# Mutating a minibinder against a mycobacterial NlpC/P60 protein

The starting design was a 68-residue minibinder directed at an NlpC/P60 domain-containing protein from Mycobacteriaceae. All structures and binding changes described here were computed by a model, and none was measured.

Target sequence: MNELAAVDRAVEAAYGYLGLPYMFAGGDLTGPTGGGFDRAGFIRRVVYAAAGTDIGRTLDTQLDNCAPLASGETADPGDVLYWVDPSSRMQKCYHQAFYTGLMTVISAVPGDLAEPGTKFDARQSRGILGAVFHEQEIDVELLTAHAPAESGPYVIIARPPYSNVG

Starting binder sequence: MKLSEFLKPKEFKDLIKKFAKKILKEAKNLTKEEKKLLTKVANTDPSEPSFKITYKNQRALDKIVKKL

Here is the predicted structure of the unmutated complex.
Amino acid sequence: MNELAAVDRAVEAAYGYLGLPYMFAGGDLTGPTGGGFDRAGFIRRVVYAAAGTDIGRTLDTQLDNCAPLASGETADPGDVLYWVDPSSRMQKCYHQAFYTGLMTVISAVPGDLAEPGTKFDARQSRGILGAVFHEQEIDVELLTAHAPAESGPYVIIARPPYSNVG
Amino acid sequence: MKLSEFLKPKEFKDLIKKFAKKILKEAKNLTKEEKKLLTKVANTDPSEPSFKITYKNQRALDKIVKKL
Repeated sequence: MNELAAVDRAVEAAYGYLGLPYMFAGGDLTGPTGGGFDRAGFIRRVVYAAAGTDIGRTLDTQLDNCAPLASGETADPGDVLYWVDPSSRMQKCYHQAFYTGLMTVISAVPGDLAEPGTKFDARQSRGILGAVFHEQEIDVELLTAHAPAESGPYVIIARPPYSNVG
Repeated sequence: MKLSEFLKPKEFKDLIKKFAKKILKEAKNLTKEEKKLLTKVANTDPSEPSFKITYKNQRALDKIVKKL
């Protein structure tokens, strides 16, 4: 199996889910459940669609099953950004974003992002949305892995096992 | 990353088109093939069924960005 073909399938899967709602506990290996995904369910499905490998149901488990980039390496499409708070006792990893290239990500975004001109309950799901990784349009240093912080939040860039058979 | 930076699907796809236009305008030393790819992306309507972000196009565009 060509690893690049698996990464291509992952990117296509992520784009295919744009606009679906965020659903608490949403998503399984075969797709959305209840019409959508939660944070871990989205990434889990994308990697499974790409490579047939199940990286897990929680963000912490997924990070354990992915290969972190070494300091100084830059993200490629198919890599996942995981936000980690080492001071958290219940869950260290609290956010995710799937890197789609061009300084852009697709993420399962919970909570209260409202679209302009619409009325949303703050508790309504927002969904599978794309974003620019930073405010300036092109800055490769934001895609570069750094050493973990000893305290306070940081980002781990990790590569899912696209070459493995699960 | 701020939550207010997430975009509706159409706006997100338009952003990719905007980046291609910006690179064409501002980058130096683009190859003929890179210019051809960027021009295709810059002129493709994201709402059209033919607008596809395939891994092939996305990886090629990402390599161009990383050289800048």

The binder met the target through its opening loop and its first and third helices. In the loop, Phe6 lay against the target's Ser107, Val109 and Leu129 to Ala131. From the first helix, Phe12 reached the target's Tyr15, Leu18, Thr104 and Ile106. The third helix ran past the target's Leu102 and brought binder Asp62 and Lys66 near target Asp76.

## Step 1: proline 9 to histidine

Changing proline 9 to histidine weakened predicted binding. Pro9, in the binder's first helix, had rested on the target's Leu18, whereas the variant could not be placed reliably. Proline's ring restrains the backbone, and that rigidity may have been missed.

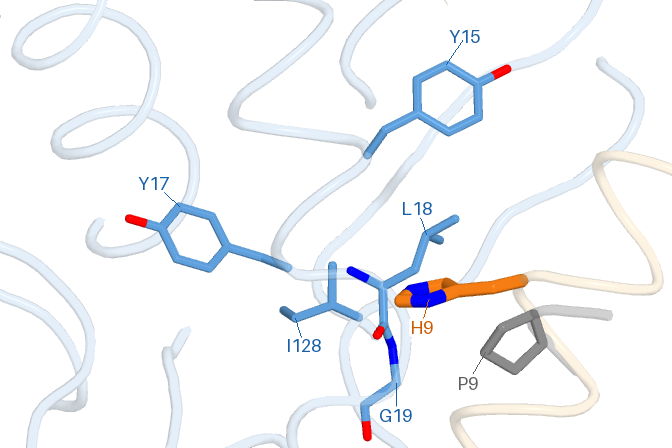
Proline 9 to histidine, overlaid on the earlier pose near target Leu18 and Gly19, with the old side chain gray, the new one orange and target residues blue. Dashes in these pictures mark polar contacts in a single prediction; some don't hold up in repeat predictions, and the text doesn't count them.

## Step 2: proline 9 to methionine

Methionine at the same position was also inferior to the starting design by the score, again with an uncertain pose. It could have offered the target's Leu18 a nonpolar partner, so proline's shape probably mattered beyond its hydrophobicity.

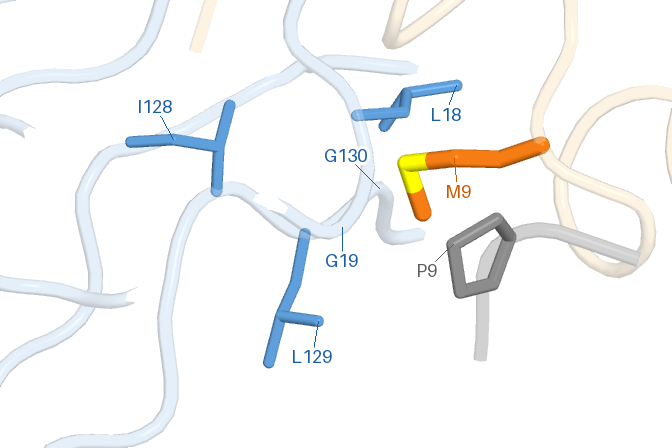
Proline 9 to methionine, overlaid on the earlier pose near target Leu18, Gly19 and Ile128.

## Step 3: lysine 66 to glutamate

The mutation of lysine 66 to glutamate was expected to reduce affinity. In the third helix, the lysine had formed a salt bridge with target Asp76 and a hydrogen bond to the Ala75 backbone. No dependable pose emerged for the variant, but a negative charge would plausibly repel that aspartate.

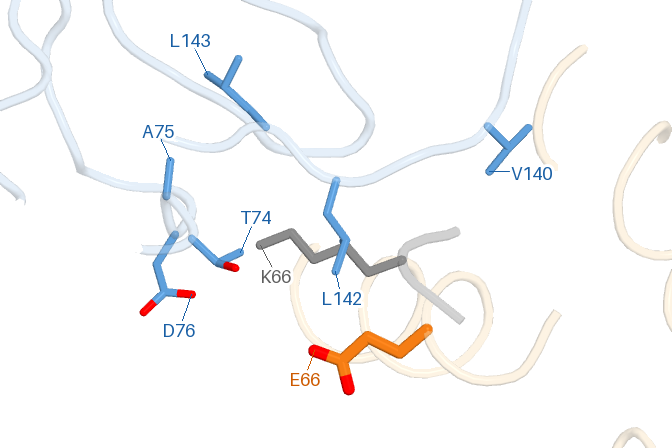
Lysine 66 to glutamate, with target Thr74, Ala75, Asp76 and Val140.

## Step 4: isoleucine 53 to valine

With isoleucine 53 changed to valine, the modelled interaction got stronger, and this became the best design so far. The shorter side chain, in the third helix, gave up its contact with target Tyr15, while binder Pro9 gained one with target Gly19. These contacts do not clearly explain the improvement.

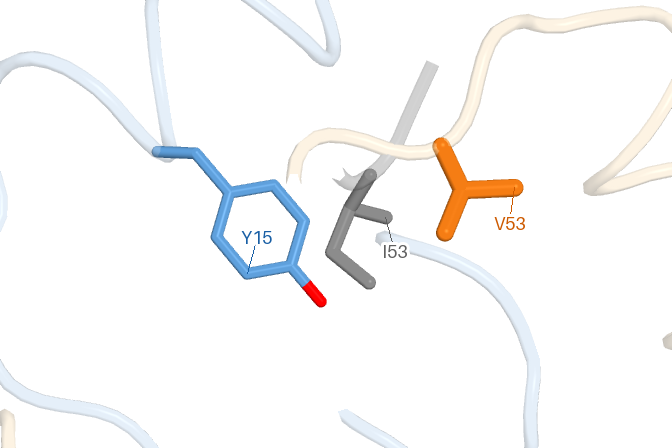
Isoleucine 53 to valine, beside target Tyr15.

## Step 5: phenylalanine 6 to methionine

Predicted binding was far weaker for phenylalanine 6 to methionine than for the Val53 design. The ring had covered the target's Ser107, Val109 and Leu129 to Ala131, and without it the model found no convincing placement. A flexible chain probably could not replace that broad, flat surface.

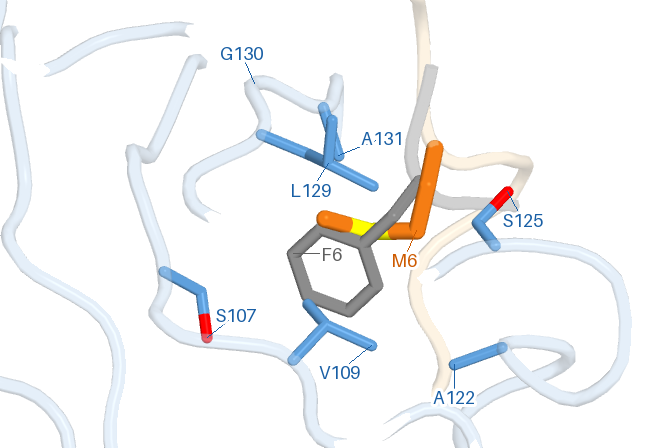
Phenylalanine 6 to methionine, with target Ser107, Val109, Leu129, Gly130 and Ala131.

## Step 6: lysine 66 to arginine

Lysine 66 to arginine proved inferior by the score. Arginine touched the target's Thr74 and Leu143 but lost the lysine's hydrogen bonds to Thr74 and Ala75 and its salt bridge with Asp76. Together with the glutamate result, this suggested that the site needed both a positive charge and the right geometry.

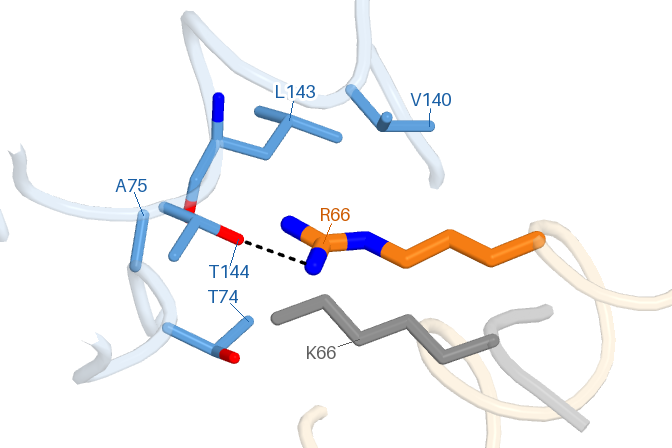
Lysine 66 to arginine near target Thr74, Ala75 and Leu143, with the old binder overlaid on the new pose.

## Step 7: lysine 22 to threonine

The modelled interaction weakened when lysine 22 was changed to threonine. In the best design so far, this first-helix lysine only grazed target Gln136, and threonine made no lasting contact. Binder Ile16 also left target Tyr15. Threonine's poorer fit to helices may have contributed, though the cause was unclear.

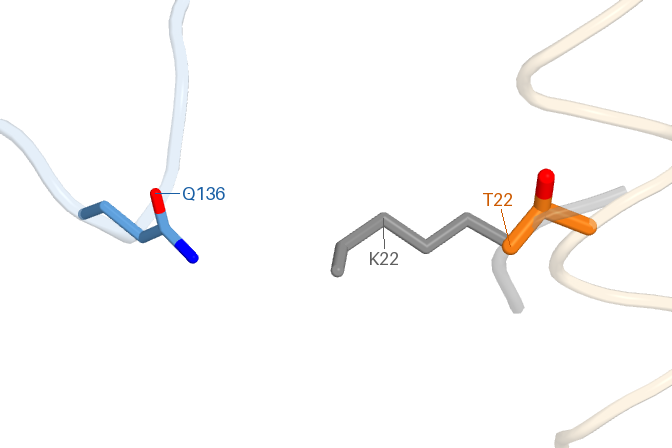
Lysine 22 to threonine, beside target Gln136.

## Step 8: leucine 3 to valine

Shortening leucine 3 to valine was expected to lower affinity. In the Val53 design, this loop leucine nestled against the target's Trp83, Val105 and Phe133. Valine held none of these contacts, perhaps because it could not reach the hydrophobic patch.

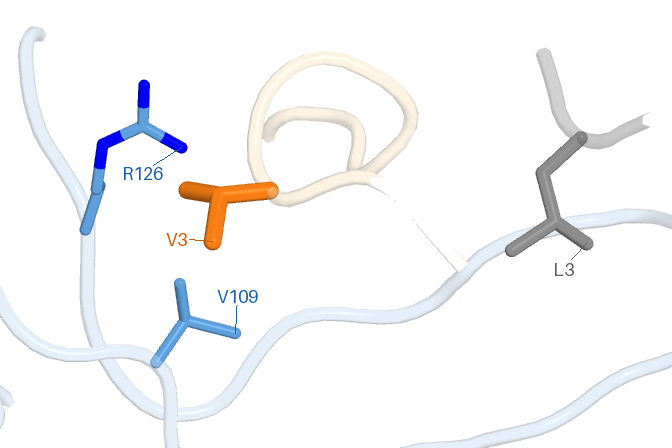
Leucine 3 to valine near target Val109 and Arg126, with the old binder overlaid on the new pose.

## Step 9: phenylalanine 12 to tyrosine and arginine 59 to lysine

Combining phenylalanine 12 to tyrosine with arginine 59 to lysine made predicted binding much weaker. Tyrosine kept most of the ring's contacts, lost target Ala131 and added hydrogen bonds to target Thr100 and Thr104. Lys59, in the third helix, stayed on target Leu4 and gained a salt bridge with Asp76.

New polar contacts were therefore no guarantee of improvement. Burying a hydroxyl can cost more than its bonds repay, but neither mutation was tested alone.

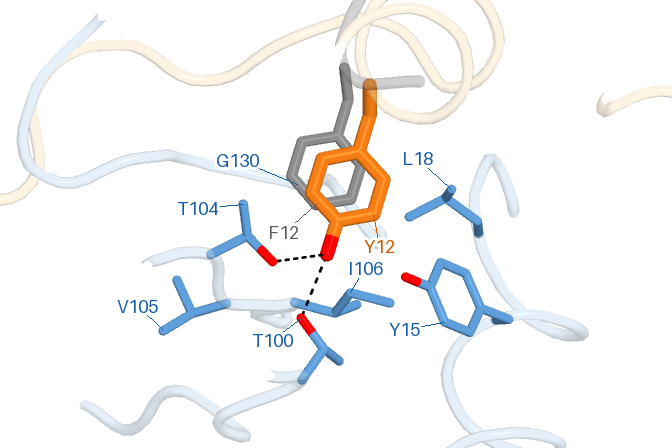
Phenylalanine 12 to tyrosine, with target Tyr15, Leu18, Thr100, Thr104 and Ile106.

## Step 10: phenylalanine 19 to tryptophan

By the score, phenylalanine 19 to tryptophan was inferior. The larger ring on the first helix still met target Leu102 but exchanged Ile138 for Met103 and Val132. The extra bulk may have fitted this nonpolar surface less comfortably.

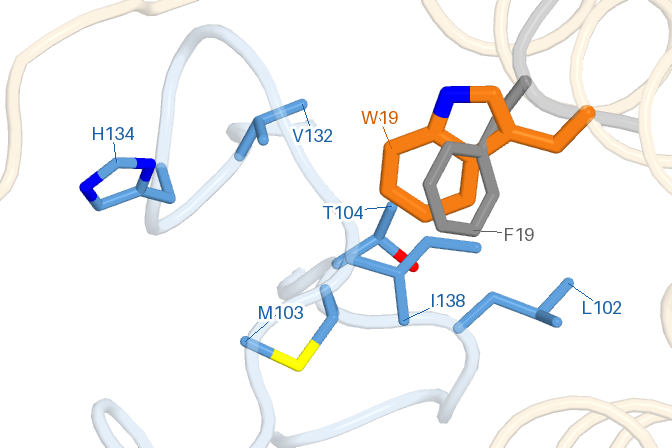
Phenylalanine 19 to tryptophan, with target Leu102, Met103, Val132 and Ile138.

## Step 11: valine 65 to threonine

Valine 65 to threonine gave a weaker modelled interaction. The third-helix valine had sat against target Met103 and Ile138, while threonine merely brushed Leu102. The two side chains have similar shapes, so the likely problem was a hydroxyl among hydrophobic neighbours.

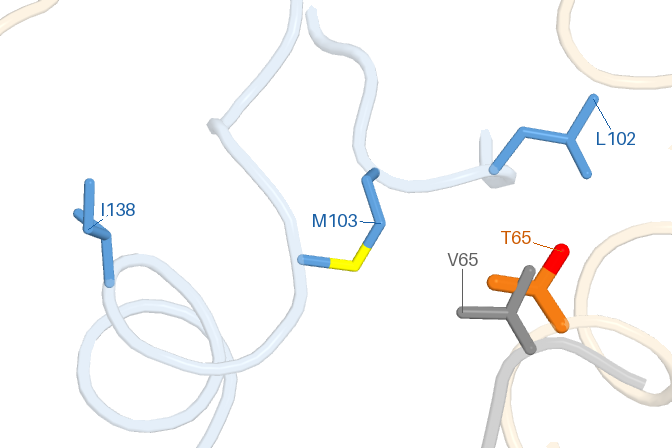
Valine 65 to threonine, with target Leu102, Met103 and Ile138.

## Step 12: serine 50 to leucine and aspartate 62 to asparagine

Together, serine 50 to leucine and aspartate 62 to asparagine were expected to enhance affinity, and both were added to the Val53 design. Position 50 had no steady contact before or after. Asn62 kept a hydrogen bond to target Tyr99 and replaced the like-charge encounter with Asp76 by a hydrogen bond. Binder Phe51 and Thr54 also engaged target Tyr15.

Relief of repulsion is an appealing explanation, but the paired mutations leave the credit undecided.

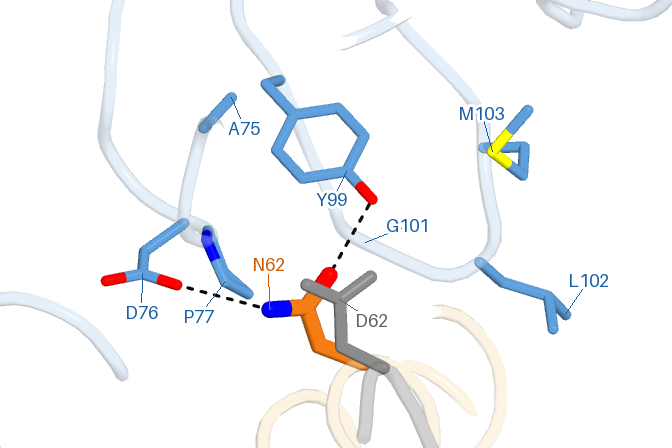
Aspartate 62 to asparagine, with target Asp76, Pro77 and Tyr99.

## Step 13: leucine 15 to serine

Predicted binding grew stronger with leucine 15 to serine, which was carried forward. This first-helix position traded packing against target Val132 for a hydrogen bond to Glu135, and binder Phe6 and Ile16 gained contacts with target Val105 and Thr104, respectively. A small hydroxyl seemed to suit the acidic neighbour and may have let the helix settle differently.

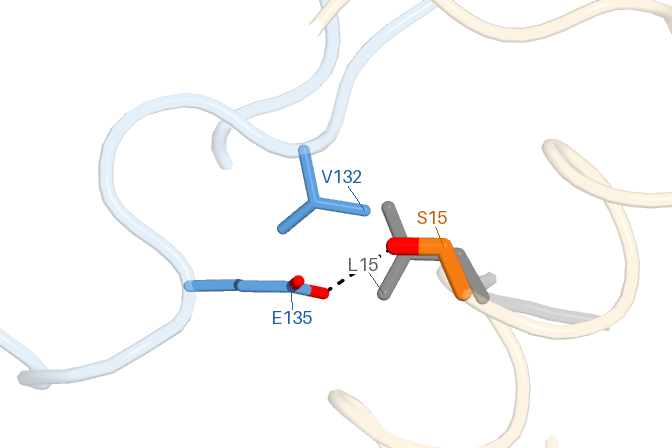
Leucine 15 to serine, with target Val132 and Glu135.

## Step 14: threonine 54 to phenylalanine

Threonine 54 to phenylalanine was far inferior to the Ser15 design by the score. The ring, on the third helix, touched target Tyr15 and Leu102 but sacrificed threonine's hydrogen bond to Tyr15. Binder Tyr55 also lost its bond to target Glu12 and its contact with Tyr15, suggesting that the added bulk disturbed its neighbours.

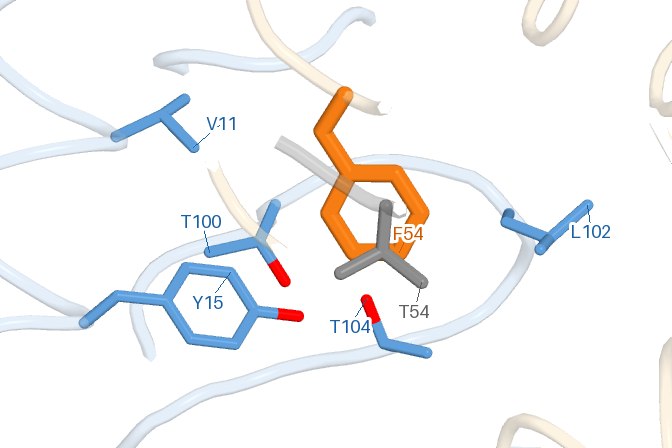
Threonine 54 to phenylalanine, with target Tyr15 and Leu102.

## Step 15: asparagine 62 to isoleucine

Changing asparagine 62 to isoleucine was expected to reduce affinity. Hydrogen bonds to target Asp76, Tyr99 and the Ala75 backbone disappeared, and the binder shifted, leaving isoleucine against target Thr74 and Met103. Being uncharged was apparently not enough at a site rich in polar partners.

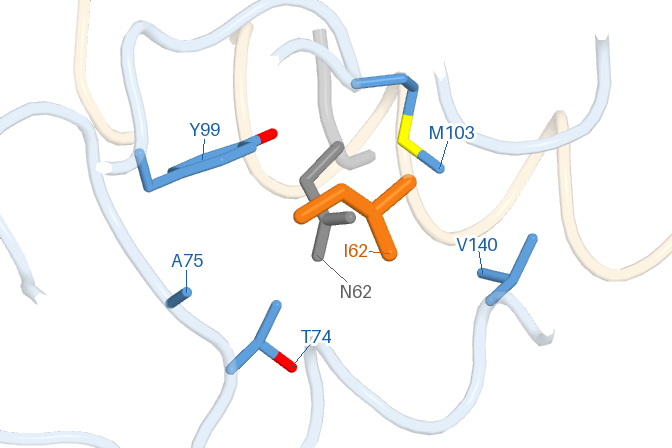
Asparagine 62 to isoleucine near target Thr74, Tyr99 and Met103, with the old binder overlaid on the new pose.

## Step 16: proline 9 to leucine and tyrosine 55 to histidine

The modelled interaction became much weaker with proline 9 to leucine plus tyrosine 55 to histidine. The binder moved, carrying position 9 from target Leu18 and Gly19 to Ala131, Val132 and Phe133. His55 lost the tyrosine's hold on target Glu12 and Tyr15, and binder Phe6 shed several contacts. The result agreed with the earlier proline substitutions, although either mutation could have been responsible.

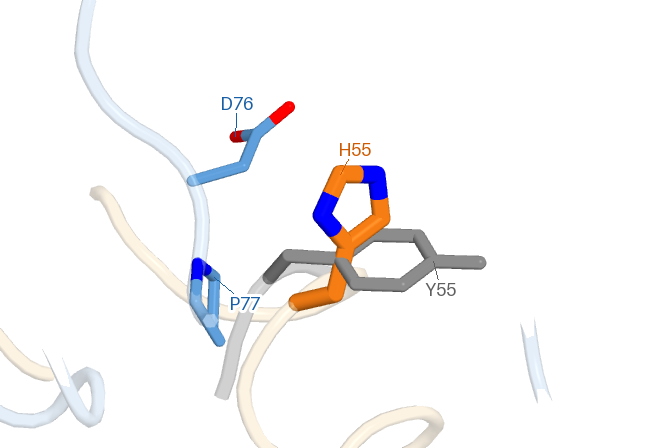
Tyrosine 55 to histidine near target Asp76 and Pro77, with the old binder overlaid on the new pose.

## Step 17: tyrosine 55 to methionine

Tyrosine 55 to methionine was superior to the Ser15 design by the score and was kept. Methionine still lay against target Glu12 and Tyr15, without the hydrogen bond to Glu12. Its flexibility may have allowed a better fit, but the contacts alone do not account for the gain.

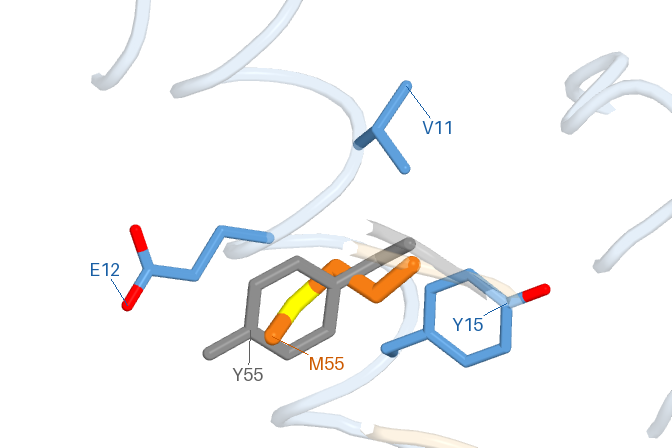
Tyrosine 55 to methionine, with target Val11, Glu12 and Tyr15.

## The resulting design

The best design overall carried Ser15, Leu50, Val53, Met55 and Asn62. Its predicted binding was far stronger than the starting design's, and its interface was modelled with confidence.

Final binder sequence: MKLSEFLKPKEFKDSIKKFAKKILKEAKNLTKEEKKLLTKVANTDPSEPLFKVTMKNQRALNKIVKKL

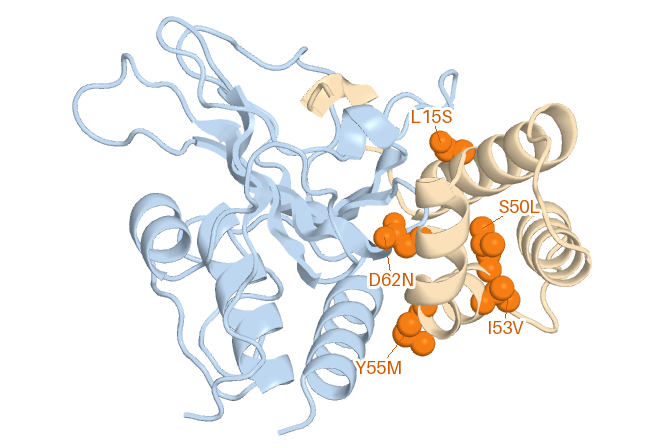
The final complex, with the target pale blue, the binder pale orange and the side chains that differ from the start as orange spheres.

## What this target wants from a binder

The predictions favored a nonpolar framework of well-fitted side chains. On the binder, that meant Phe6 over the target's Val109 and Leu129, Pro9 against Leu18, and Phe19 and Val65 around Leu102 and Met103. Leucine was preferred to valine at position 3. Phe12 also lay at the heart of the interface, though it was never varied alone.

Polar side chains were favored where the target offered matching partners: binder Ser15 for Glu135, Thr54 for Tyr15, and Asn62 and Lys66 for the region around Asp76. Near target Tyr15, the model preferred valine at binder position 53 and methionine at 55, and it favored keeping Lys22, all for less obvious reasons.

The predictions argued against replacing the binder's Pro9 or Phe6, enlarging positions 19 or 54, adding a hydroxyl at 65, and putting acidic or purely nonpolar side chains against target Asp76. Whether these preferences hold for the real proteins remains untested.